# An antibody Fv against an archaeal ubiquitin-like domain

The target was a ubiquitin-like domain-containing protein from Nitrososphaerota, possibly represented here by a single domain.

Target sequence: MEVIEIIPLIGPARRVRVEVGPDERVGQLIDRVSREIGVSGAFFRLVGKGKVIDEAAGVGEVVREVGKTFYFYPEVMGG

Starting Fv: VH: EVQLLESGGDLIQPGGSLRLSCAASGVNIEDNFFSWVRQAPGKGLEWVSIIMIGDDKFYADSVKGRFTISRDNSKNTLYLQMHSLRAEDTAVYYCARLGTFMSMDVWGKGTTVTVSS VL: DIVMTQSPSFLSASVGDRVTITCRASQGNSLRFAWYQQKPGKAPKLLIQAVTILQSGVPSRFSGSGSGTEFTLTISSLQPEDFATYYCQQDYVFRFTFGQGTKVEIK

Backbone model:
């Protein structure tokens, strides 16, 4: 069980602290945190250490590789 | 109202060092994203560096290894420490706050750095 | 790094004209995109964020559009106060690049 920090890049500046499960994938994390912060219907990517994190990756492995601070990076949809 | 004021620009010889300051008011520096952007005389805007709320730091390739962005939360002040200055570093240096969508929504007035023999 | 190329670099137009400035990205999709206005001797000012969203206080004659590698700033009816240099800016995972600028003069 790990606690990570997610900083959404939309809305007011804030730090969201999240407990992550031992078998959780990045895609599952994105989905549940998006619901928790009320941004359903938006498409986000997880970014850490200047890299877009693969949604299929295990959160535990990602934390070991890039640390515990992440950004919710909104995807820009053109007109 | 958020306001940013840069200082520390000077005339300096190549190879010298200089530290720029950006004093913030109306906002806590530790809770916001900040960037340095420079503009050489008669030229366009060039991004220099960013510091993230998570304390990650990123630099343009042209300054990496020579410049360091930092902040002092107790003074509500952003810094740019510059070493090994070159003539190409001559510019007006702006600090900017990044708001929603990481757009630079507040800018300071700039401080001028001149690197000349 | 993504290179942003603006066209035209210089533009002269009359009050009331429709003006279009284009930015092209050298690669793929920029994650975020903005337009800035800069008047002589002043700091830049944010006009448009997220491709299309006008900043508060920006006149409705300004609009942004685009996707992929091509982005456009349009001024529907040029006014005397619109004399300025315009810069596009993109970001991809916290690395920023600006276009080289478009100087707009009003005849």
């Amino acid at each position: 069980m790990e606690v990570i920090e997610i900083i959404p890049l939309i809305g007011p500046a804030r730090r969201v602290r999240v407990e992550v499960g031992p078998d959780e994938r990045v895609g599952q994390l994105i989905d549940r945190v998006s619901r928790e912060i009320g941004v359903s219907g938006a498409f986000f990517r997880l970014v850490g250490k200047g890299k877009v994190i693969d949604e299929a990756a295990g959160v535990g492995e990602v934390v070991r590789e890039v640390g515990k601070t992440f950004y919710f990076y909104p995807e820009v949809m053109g007109g | 109202e958020v306001q940013l004021l840069e200082s520390g620009g000077d005339l300096i010889q190549p190879g010298g060092s200089l530290r720029l300051s950006c004093a913030a008011s109306g906002v806590n520096i530790e809770d916001n994203f900040f960037s340095w952007v420079r503009q050489a005389p008669g030229k366009g805007l060039e991004w220099v560096s960013i510091i993230m709320i998570g304390d990650d730091k990123f630099y343009a390739d042209s300054v990496k290894g020579r410049f360091t962005i930092s902040r002092d939360n107790s003074k509500n002040t952003l810094y740019l420490q510059m070493h090994s200055l070159r003539a190409e570093d001559t510019a007006v240096y702006y600090c900017a706050r990044l708001g929603t969508f990481m757009s630079m929504d507040v800018w300071g007035k700039g401080t001028t750095v001149t690197v000349s023999s | 790094d993504i290179v942003m190329t603006q066209s035209p670099s210089f533009l002269s137009a009359s009050v009331g004209d429709r003006v279009t400035i284009t930015c092209r990205a050298s690669q793929g999709n920029s994650l975020r995109f903005a337009w800035y206005q800069q008047k002589p001797g002043k700091a830049p000012k944010l006009l448009i964020q997220a491709v299309t969203i006008l900043q508060s206080g920006v006149p409705s004659r300004f609009s942004g559009s685009g996707s992929g590698t091509e982005f456009t700033l349009t001024i529907s009816s040029l006014q005397p106060e619109d004399f300025a240099t315009y810069y596009c800016q993109q970001d991809y995972v916290f690395r920023f690049t600006f276009g080289q600028g478009t100087k707009v003069e009003i005849k």

The site spanned a β-sheet face and its adjoining loops. The strands presented Ile7, Val47, Tyr71 and Tyr73, and the loops added Leu9, Ile10, Gly50 and Val76. Charged residues, including Arg15, Arg45, Lys49 and Glu75, bordered this largely nonpolar surface.

Binder residues are labelled VH or VL throughout, unlabelled residues belong to the target, and numbering is sequential along each chain. All structures and changes in binding were computed, not measured. Each variant was built on and compared with the baseline, the best design up to that point.

## Variant 1: VL R32W

VL R32W was predicted to be neutral for binding. In CDR-L1, the arginine had rested against Tyr73 and Val76. Tryptophan kept these partners, reached Pro74 and Glu75, and hydrogen-bonded to the Pro74 backbone, while VH Ile53 lost contact with Arg15. The wider footprint brought no evident benefit, and the edit was dropped.

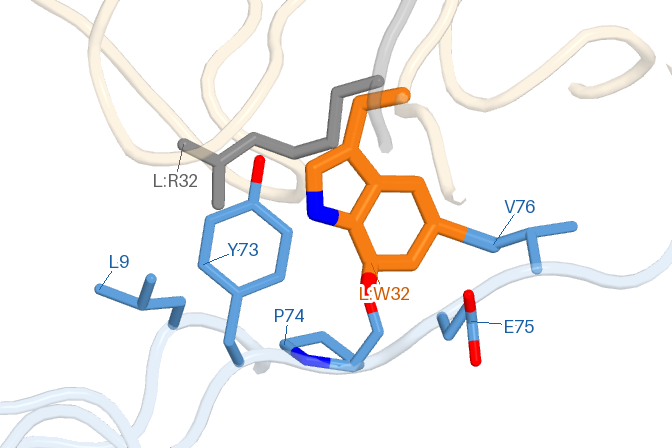
VL R32W, with the old side chain in gray, the new one in orange, and target Leu9 and Tyr73 through Val76 in blue. Dashes in these pictures mark polar contacts in a single prediction; a bond that most other predictions lack is treated as absent in the text.

## Variant 2: VL L31K and V93I

The complex bearing VL L31K and V93I was predicted to be tighter than the baseline. In CDR-L3, isoleucine retained the valine's contacts with Val47 and Gly50, extended to Val52 and Tyr73, and formed a backbone hydrogen bond to Tyr73. In CDR-L1, lysine traded the leucine's Tyr73 contact for Glu75 and Val76. Elsewhere, VH Thr100 engaged Ile10 and Gly11, and VH Arg71 no longer lay near the like-charged Arg15. Fuller nonpolar packing plausibly helped, although neither edit was isolated. Both were kept.

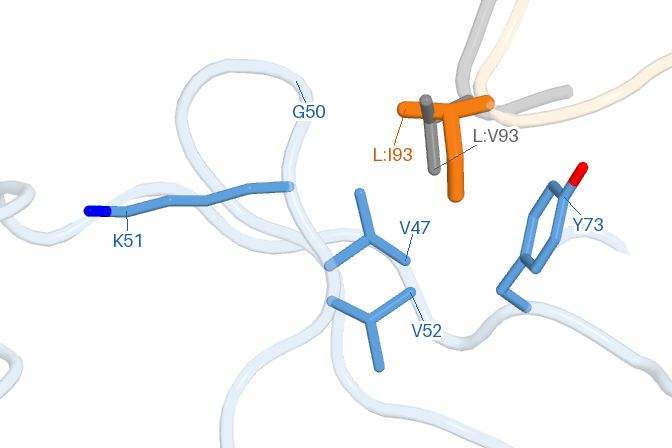
VL V93I beside target Val47, Gly50, Val52 and Tyr73.

## Variant 3: VH G99Q with VL S30D

After VH G99Q and VL S30D, predicted affinity improved. The CDR-L1 aspartate settled against Val76, which the serine had only grazed, and VL Asp91 gained a backbone hydrogen bond to Tyr73. Neither residue at VH 99, in CDR-H3, held a steady contact, and VH Phe101 lost its backbone bond with Leu9. These mixed changes did not clearly explain the gain. Both edits were carried forward.

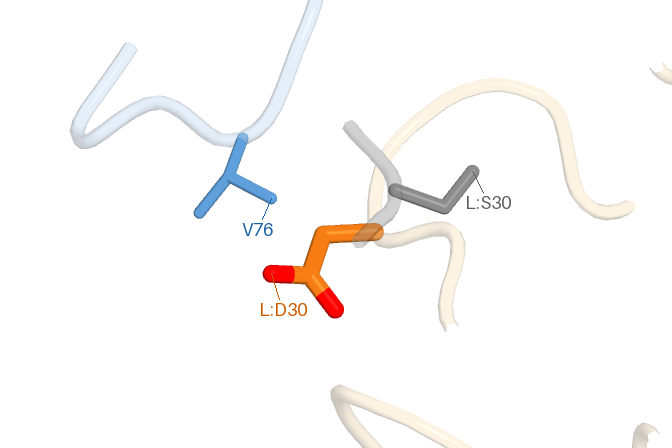
VL S30D beside target Val76.

## Variant 4: VH T100S with VL D30S and I93G

Given VH T100S, VL D30S and VL I93G, modelled binding dropped sharply. Glycine gave up the isoleucine's hold on Val47, Val52 and Tyr73, and VL Asp91 lost its hydrogen bonding to Tyr73. The CDR-H3 serine kept the threonine's bond to the Gly11 backbone but not its packing, while VL Ser30 left Val76. Uncovering the patch around Val47 was a likely cost, though inseparable from the others. The baseline stood.

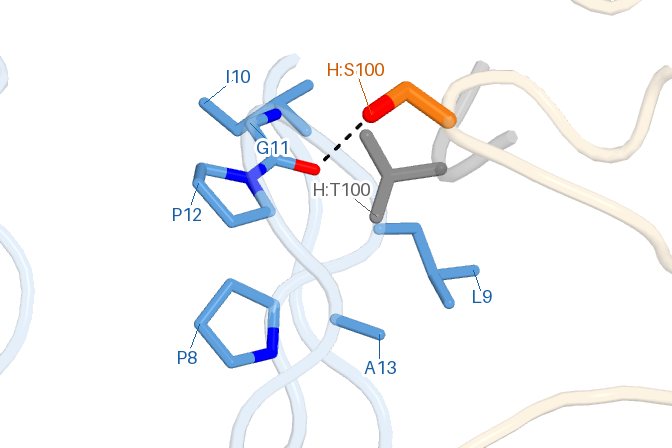
VH T100S beside the target segment from Pro8 to Ala13.

## Variant 5: VH D55L and T100V with VL D30Q

Together, VH D55L, VH T100V and VL D30Q were neutral for predicted binding. Valine, similar in shape to threonine, preserved packing with Leu9, Ile10 and Ala13 but had no hydroxyl for Gly11, suggesting that this bond was dispensable. VH 55, in CDR-H2, still only brushed Tyr71, and the glutamine lost Val76. None was retained.

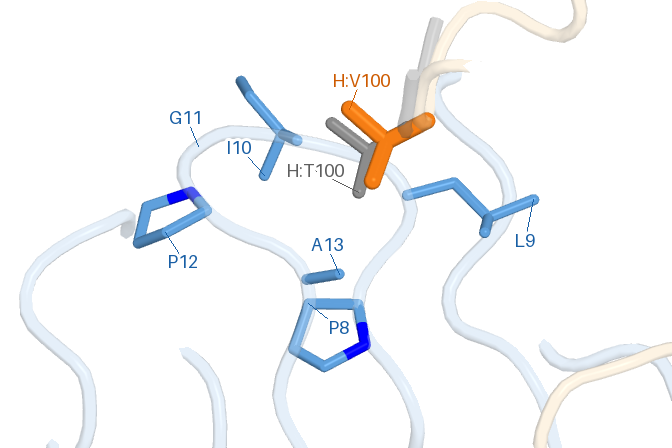
VH T100V with target Leu9, Ile10, Gly11 and Ala13.

## Variant 6: VH I53D with VL F94I

With VH I53D and VL F94I, the complex was expected to be far looser. The CDR-H2 isoleucine had lain against Ile7 and Arg15, and the CDR-L3 phenylalanine among Leu9, Val47, Tyr71 and Tyr73. No reliable pose emerged, so the new contacts were unknown. Placing a charge beside Ile7 or removing the central ring could each have been costly. Both edits were discarded.

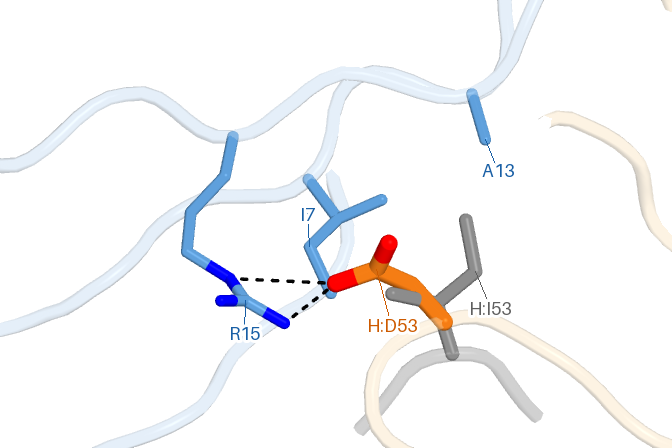
VH I53D with target Ile7, Ala13 and Arg15.

## Variant 7: VH E30S

Computed affinity after VH E30S was essentially unchanged. This CDR-H1 position hydrogen-bonded to Arg15 through its backbone both before and after, which probably made the side chain unimportant. VL Asp91 lost its backbone bond to Tyr73 without evident penalty. The baseline kept glutamate.

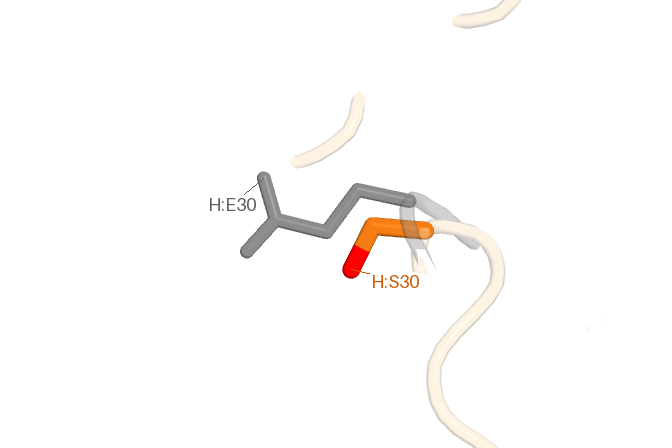
VH E30S, with no target residue near enough to be drawn.

## Variant 8: VH F33W

Given VH F33W, predicted binding fell. The CDR-H1 phenylalanine had bridged Leu9 and Tyr71. Tryptophan kept Leu9 and reached Ile7 and Ala13 but left Tyr71, and the VL Asp91 backbone bond again disappeared. The new aliphatic contacts apparently did not make up for the aromatic partner, and phenylalanine stayed.

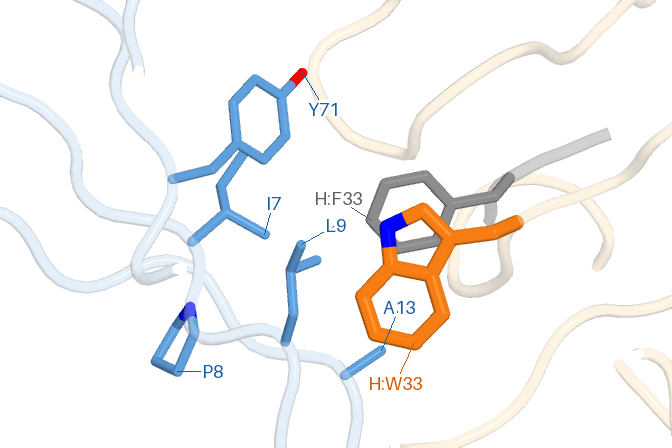
VH F33W among target Ile7, Leu9, Ala13 and Tyr71.

## Variant 9: VH D31E with VL D30E and F94L

The combination of VH D31E, VL D30E and VL F94L was predicted to be strongly unfavorable. In CDR-H1, VH Asp31 had formed a salt bridge with Arg15, which the longer glutamate failed to keep despite its equal charge. VL Glu30 lay near the like-charged Glu75, and VL Leu94 held Tyr71 and Tyr73 but lost Leu9 and Val47. Backbone bonds from VH Glu30 to Arg15 and VH Gly54 to Tyr71 also vanished. These seemingly conservative edits were all dropped.

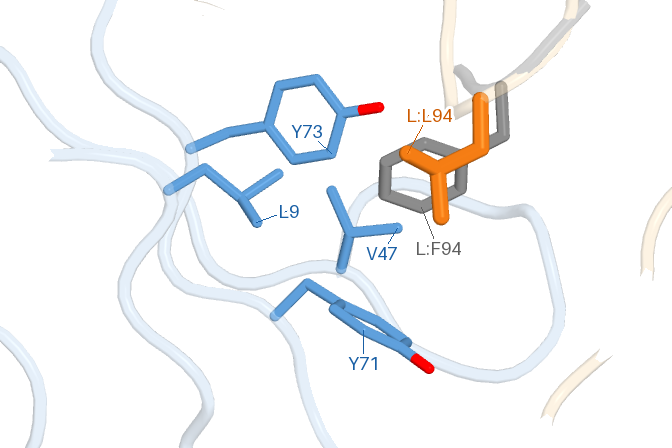
VL F94L among target Leu9, Val47, Tyr71 and Tyr73.

## Variant 10: VH D31L and G54V

The complex carrying VH D31L and G54V was modelled as looser than the baseline. Leucine could not pair with Arg15 and only skimmed Ala13. In CDR-H2, valine touched Ile7 and Thr69 but lacked the glycine's backbone bond to Tyr71. Added nonpolar contact seemingly failed to repay the lost polar interactions, and neither edit was kept.

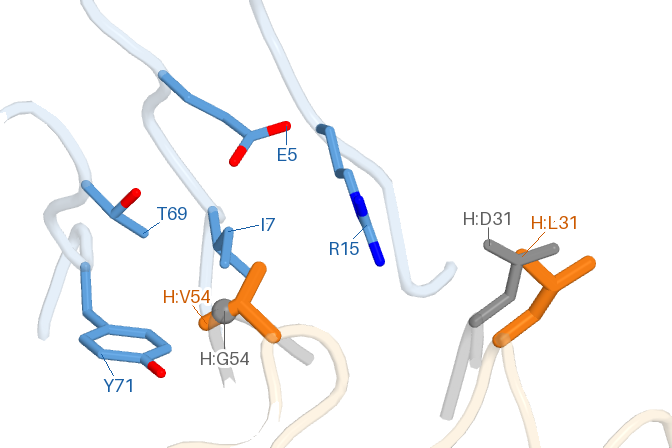
VH G54V and D31L with target Ile7, Arg15, Thr69 and Tyr71.

## Variant 11: VH M52L and T100S with VL R32G

After VH M52L, VH T100S and VL R32G, predicted affinity improved. Leucine took the methionine's place against Tyr71, and serine contacted Ile10 and Gly11 while keeping the Gly11 hydrogen bond. Glycine surrendered the arginine's bonds to Tyr73 and Pro74, and VH Asp56 lost its bond to Tyr71. In return, backbone hydrogen bonds formed from VH Phe101 to Leu9 and from VL Phe94 to Tyr73. Less bulk may have let the loops seat better, though no single edit could be credited. All three entered the baseline.

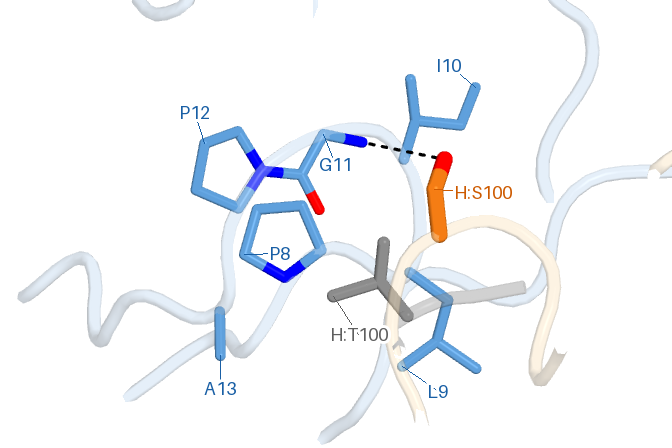
VH T100S with target Leu9, Ile10, Gly11 and Ala13.

## Variant 12: VH M102I with VL A50P and I93L

With VH M102I, VL A50P and VL I93L, computed binding declined. The CDR-H3 methionine had packed against Leu9, which the shorter, branched isoleucine scarcely reached. Proline in CDR-L2 lost the alanine's faint contact with Val76, and VL Leu93 kept most of the isoleucine's partners but not Gly50. VH Phe101 also left Pro74, and VL Phe94 lost its backbone bond. Shape therefore seemed to matter as well as hydrophobicity. The edits were set aside.

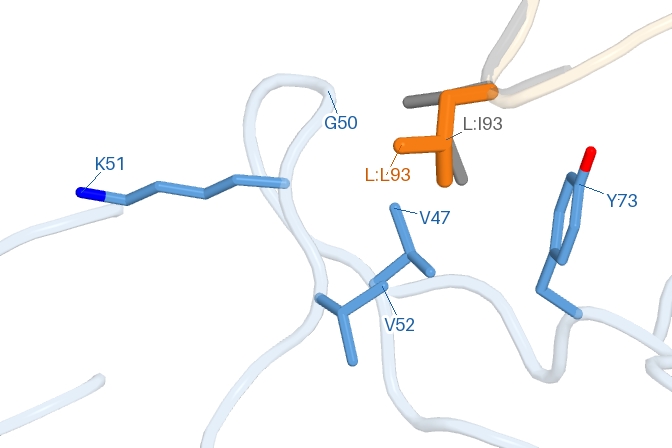
VL I93L beside target Val47, Gly50, Val52 and Tyr73.

## Variant 13: VL K31I and F94V

VL K31I and F94V were jointly unfavorable for predicted binding. Isoleucine met Arg45 and Tyr73, whereas the lysine had by then only grazed Val76. Valine, however, lost the ring's packing with Leu9, Tyr71 and Tyr73, and hydrogen bonds to Tyr73 from VL Asp91 and VL Ile93 disappeared. The ring may have braced its CDR-L3 neighbours. The baseline was unchanged.

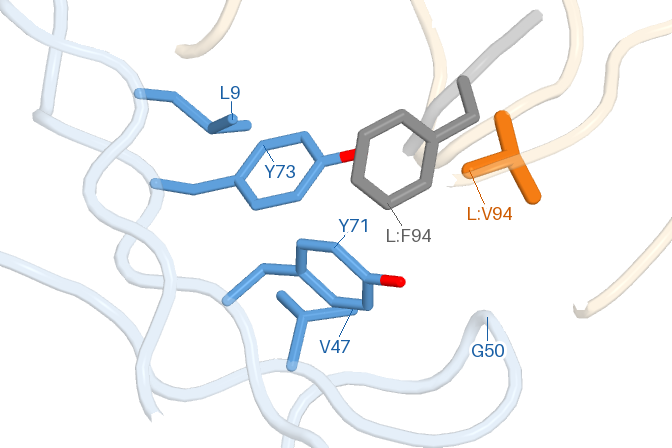
VL F94V with target Leu9, Val47, Gly50, Tyr71 and Tyr73.

## Variant 14: VH S100G with VL D30F and V51I

The complex bearing VH S100G, VL D30F and VL V51I was expected to be looser. Glycine lost the serine's bond to Gly11 and most of its packing, and VH Phe101 lost its backbone bond with Leu9. Phenylalanine removed a like-charge approach to Glu75 but hardly touched Met77. The CDR-L2 isoleucine kept Val76 and added Met77, while VL Lys31 paired with Glu75 but neared Arg45. The CDR-H3 losses plausibly outweighed any gains, and no edit was retained.

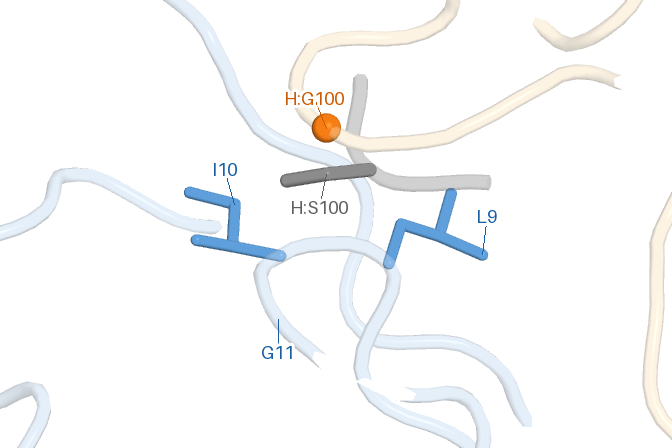
VH S100G beside target Leu9, Ile10 and Gly11.

## Variant 15: VH D55G

Modelled affinity after VH D55G improved. Neither residue made steady contact with the target, so contacts did not explain the result. Glycine may have eased the CDR-H2 turn by allowing backbone angles that other residues disfavor. The edit was carried forward.

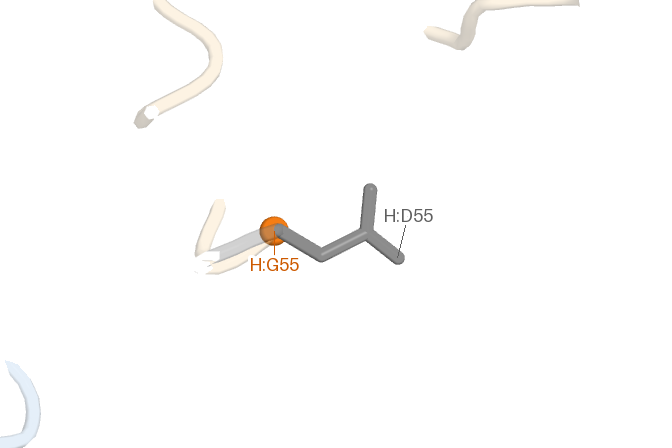
VH D55G, with no target residue close enough to appear.

## Variant 16: VH D56Q with VL F94Y

Given VH D56Q and VL F94Y, predicted binding fell steeply. In the baseline, the CDR-H2 aspartate formed a salt bridge with Lys49, and the phenylalanine lay among Leu9, Val47, Tyr71 and Tyr73. The variant could not be placed on the target with confidence. Losing the charge and pushing a hydroxyl into a nonpolar patch were both possible causes. Neither edit was kept.

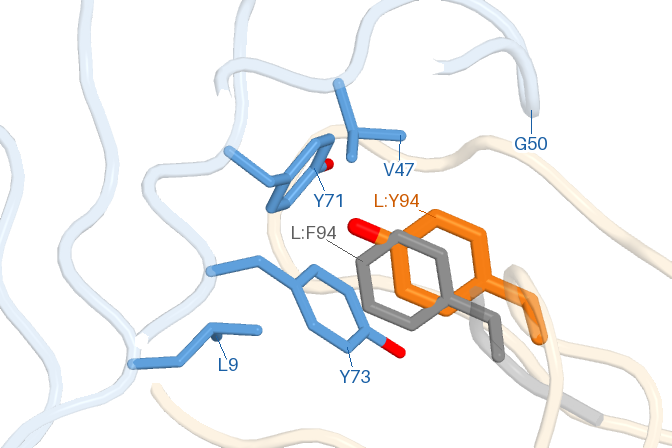
VL F94Y with target Leu9, Val47, Gly50, Tyr71 and Tyr73.

## Variant 17: VH D31Y with VL V51H and F94L

VH D31Y, VL V51H and VL F94L were together computed to be highly unfavorable. They removed the carboxylate paired with Arg15, put a polar ring where valine had met Val76, and took away the aromatic side chain beside Tyr71 and Tyr73. The pose was too uncertain to show new contacts or apportion the loss, and the baseline stood.

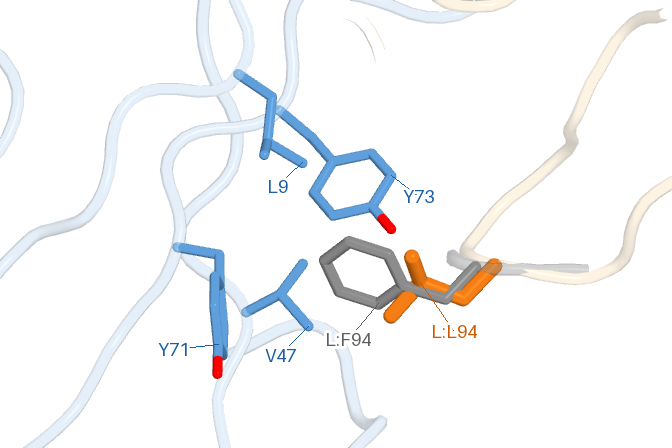
VL F94L beside target Leu9, Val47, Tyr71 and Tyr73.

## The resulting Fv

The best design was variant 15, predicted to bind far better than the starting Fv. It carried VH M52L, D55G, G99Q and T100S, together with VL S30D, L31K, R32G and V93I.

Final Fv: VH: EVQLLESGGDLIQPGGSLRLSCAASGVNIEDNFFSWVRQAPGKGLEWVSIILIGGDKFYADSVKGRFTISRDNSKNTLYLQMHSLRAEDTAVYYCARLQSFMSMDVWGKGTTVTVSS VL: DIVMTQSPSFLSASVGDRVTITCRASQGNDKGFAWYQQKPGKAPKLLIQAVTILQSGVPSRFSGSGSGTEFTLTISSLQPEDFATYYCQQDYIFRFTFGQGTKVEIK

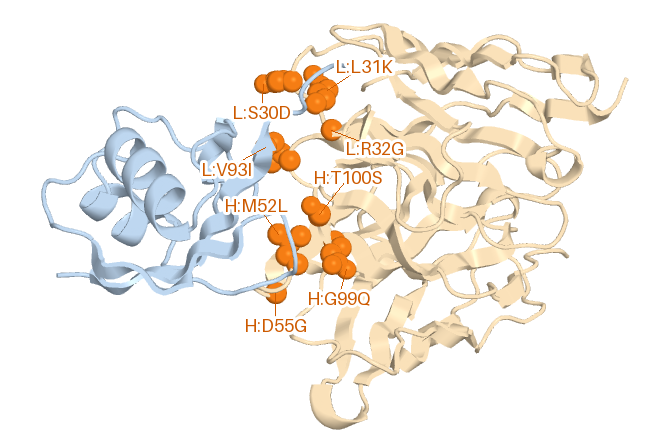
The whole final complex, with the target in pale blue, the binder in pale orange, and side chains that differ from the start as orange spheres.

## What the predictions favored

The predictions favored closely fitted nonpolar side chains over Leu9, Val47, Tyr71 and Tyr73. VL Phe94 spanned this patch, and every variant that replaced it, whether with isoleucine, leucine, valine or tyrosine, fared worse, although always alongside other edits. VL Ile93 extended the packing to Gly50 and Val52, and VL Asp91 hydrogen-bonded to Tyr73. VH Phe33, VH Leu52, VH Ile53, VH Phe101 and VH Met102 completed the nonpolar surface, with phenylalanine directly preferred to tryptophan at VH 33.

At the rim, the favored design paired VH Asp31 with Arg15 and VH Asp56 with Lys49. It kept glycine at VH 54 and VH 55, the latter being the only gain traced to a single edit. A small side chain at VH 100 suited the Ile10–Gly11 loop: serine and threonine both appeared in improved designs, and valine seemed tolerated. VH 30 accepted serine, and VL 32 needed no large side chain.

The predictions argued against replacing VL Phe94 or VH Asp31, enlarging VH Phe33, or cutting VL 93 or VH 100 back to glycine. They generally rewarded a design that preserved the central packing and the surrounding polar pairings over one that merely touched more of the target.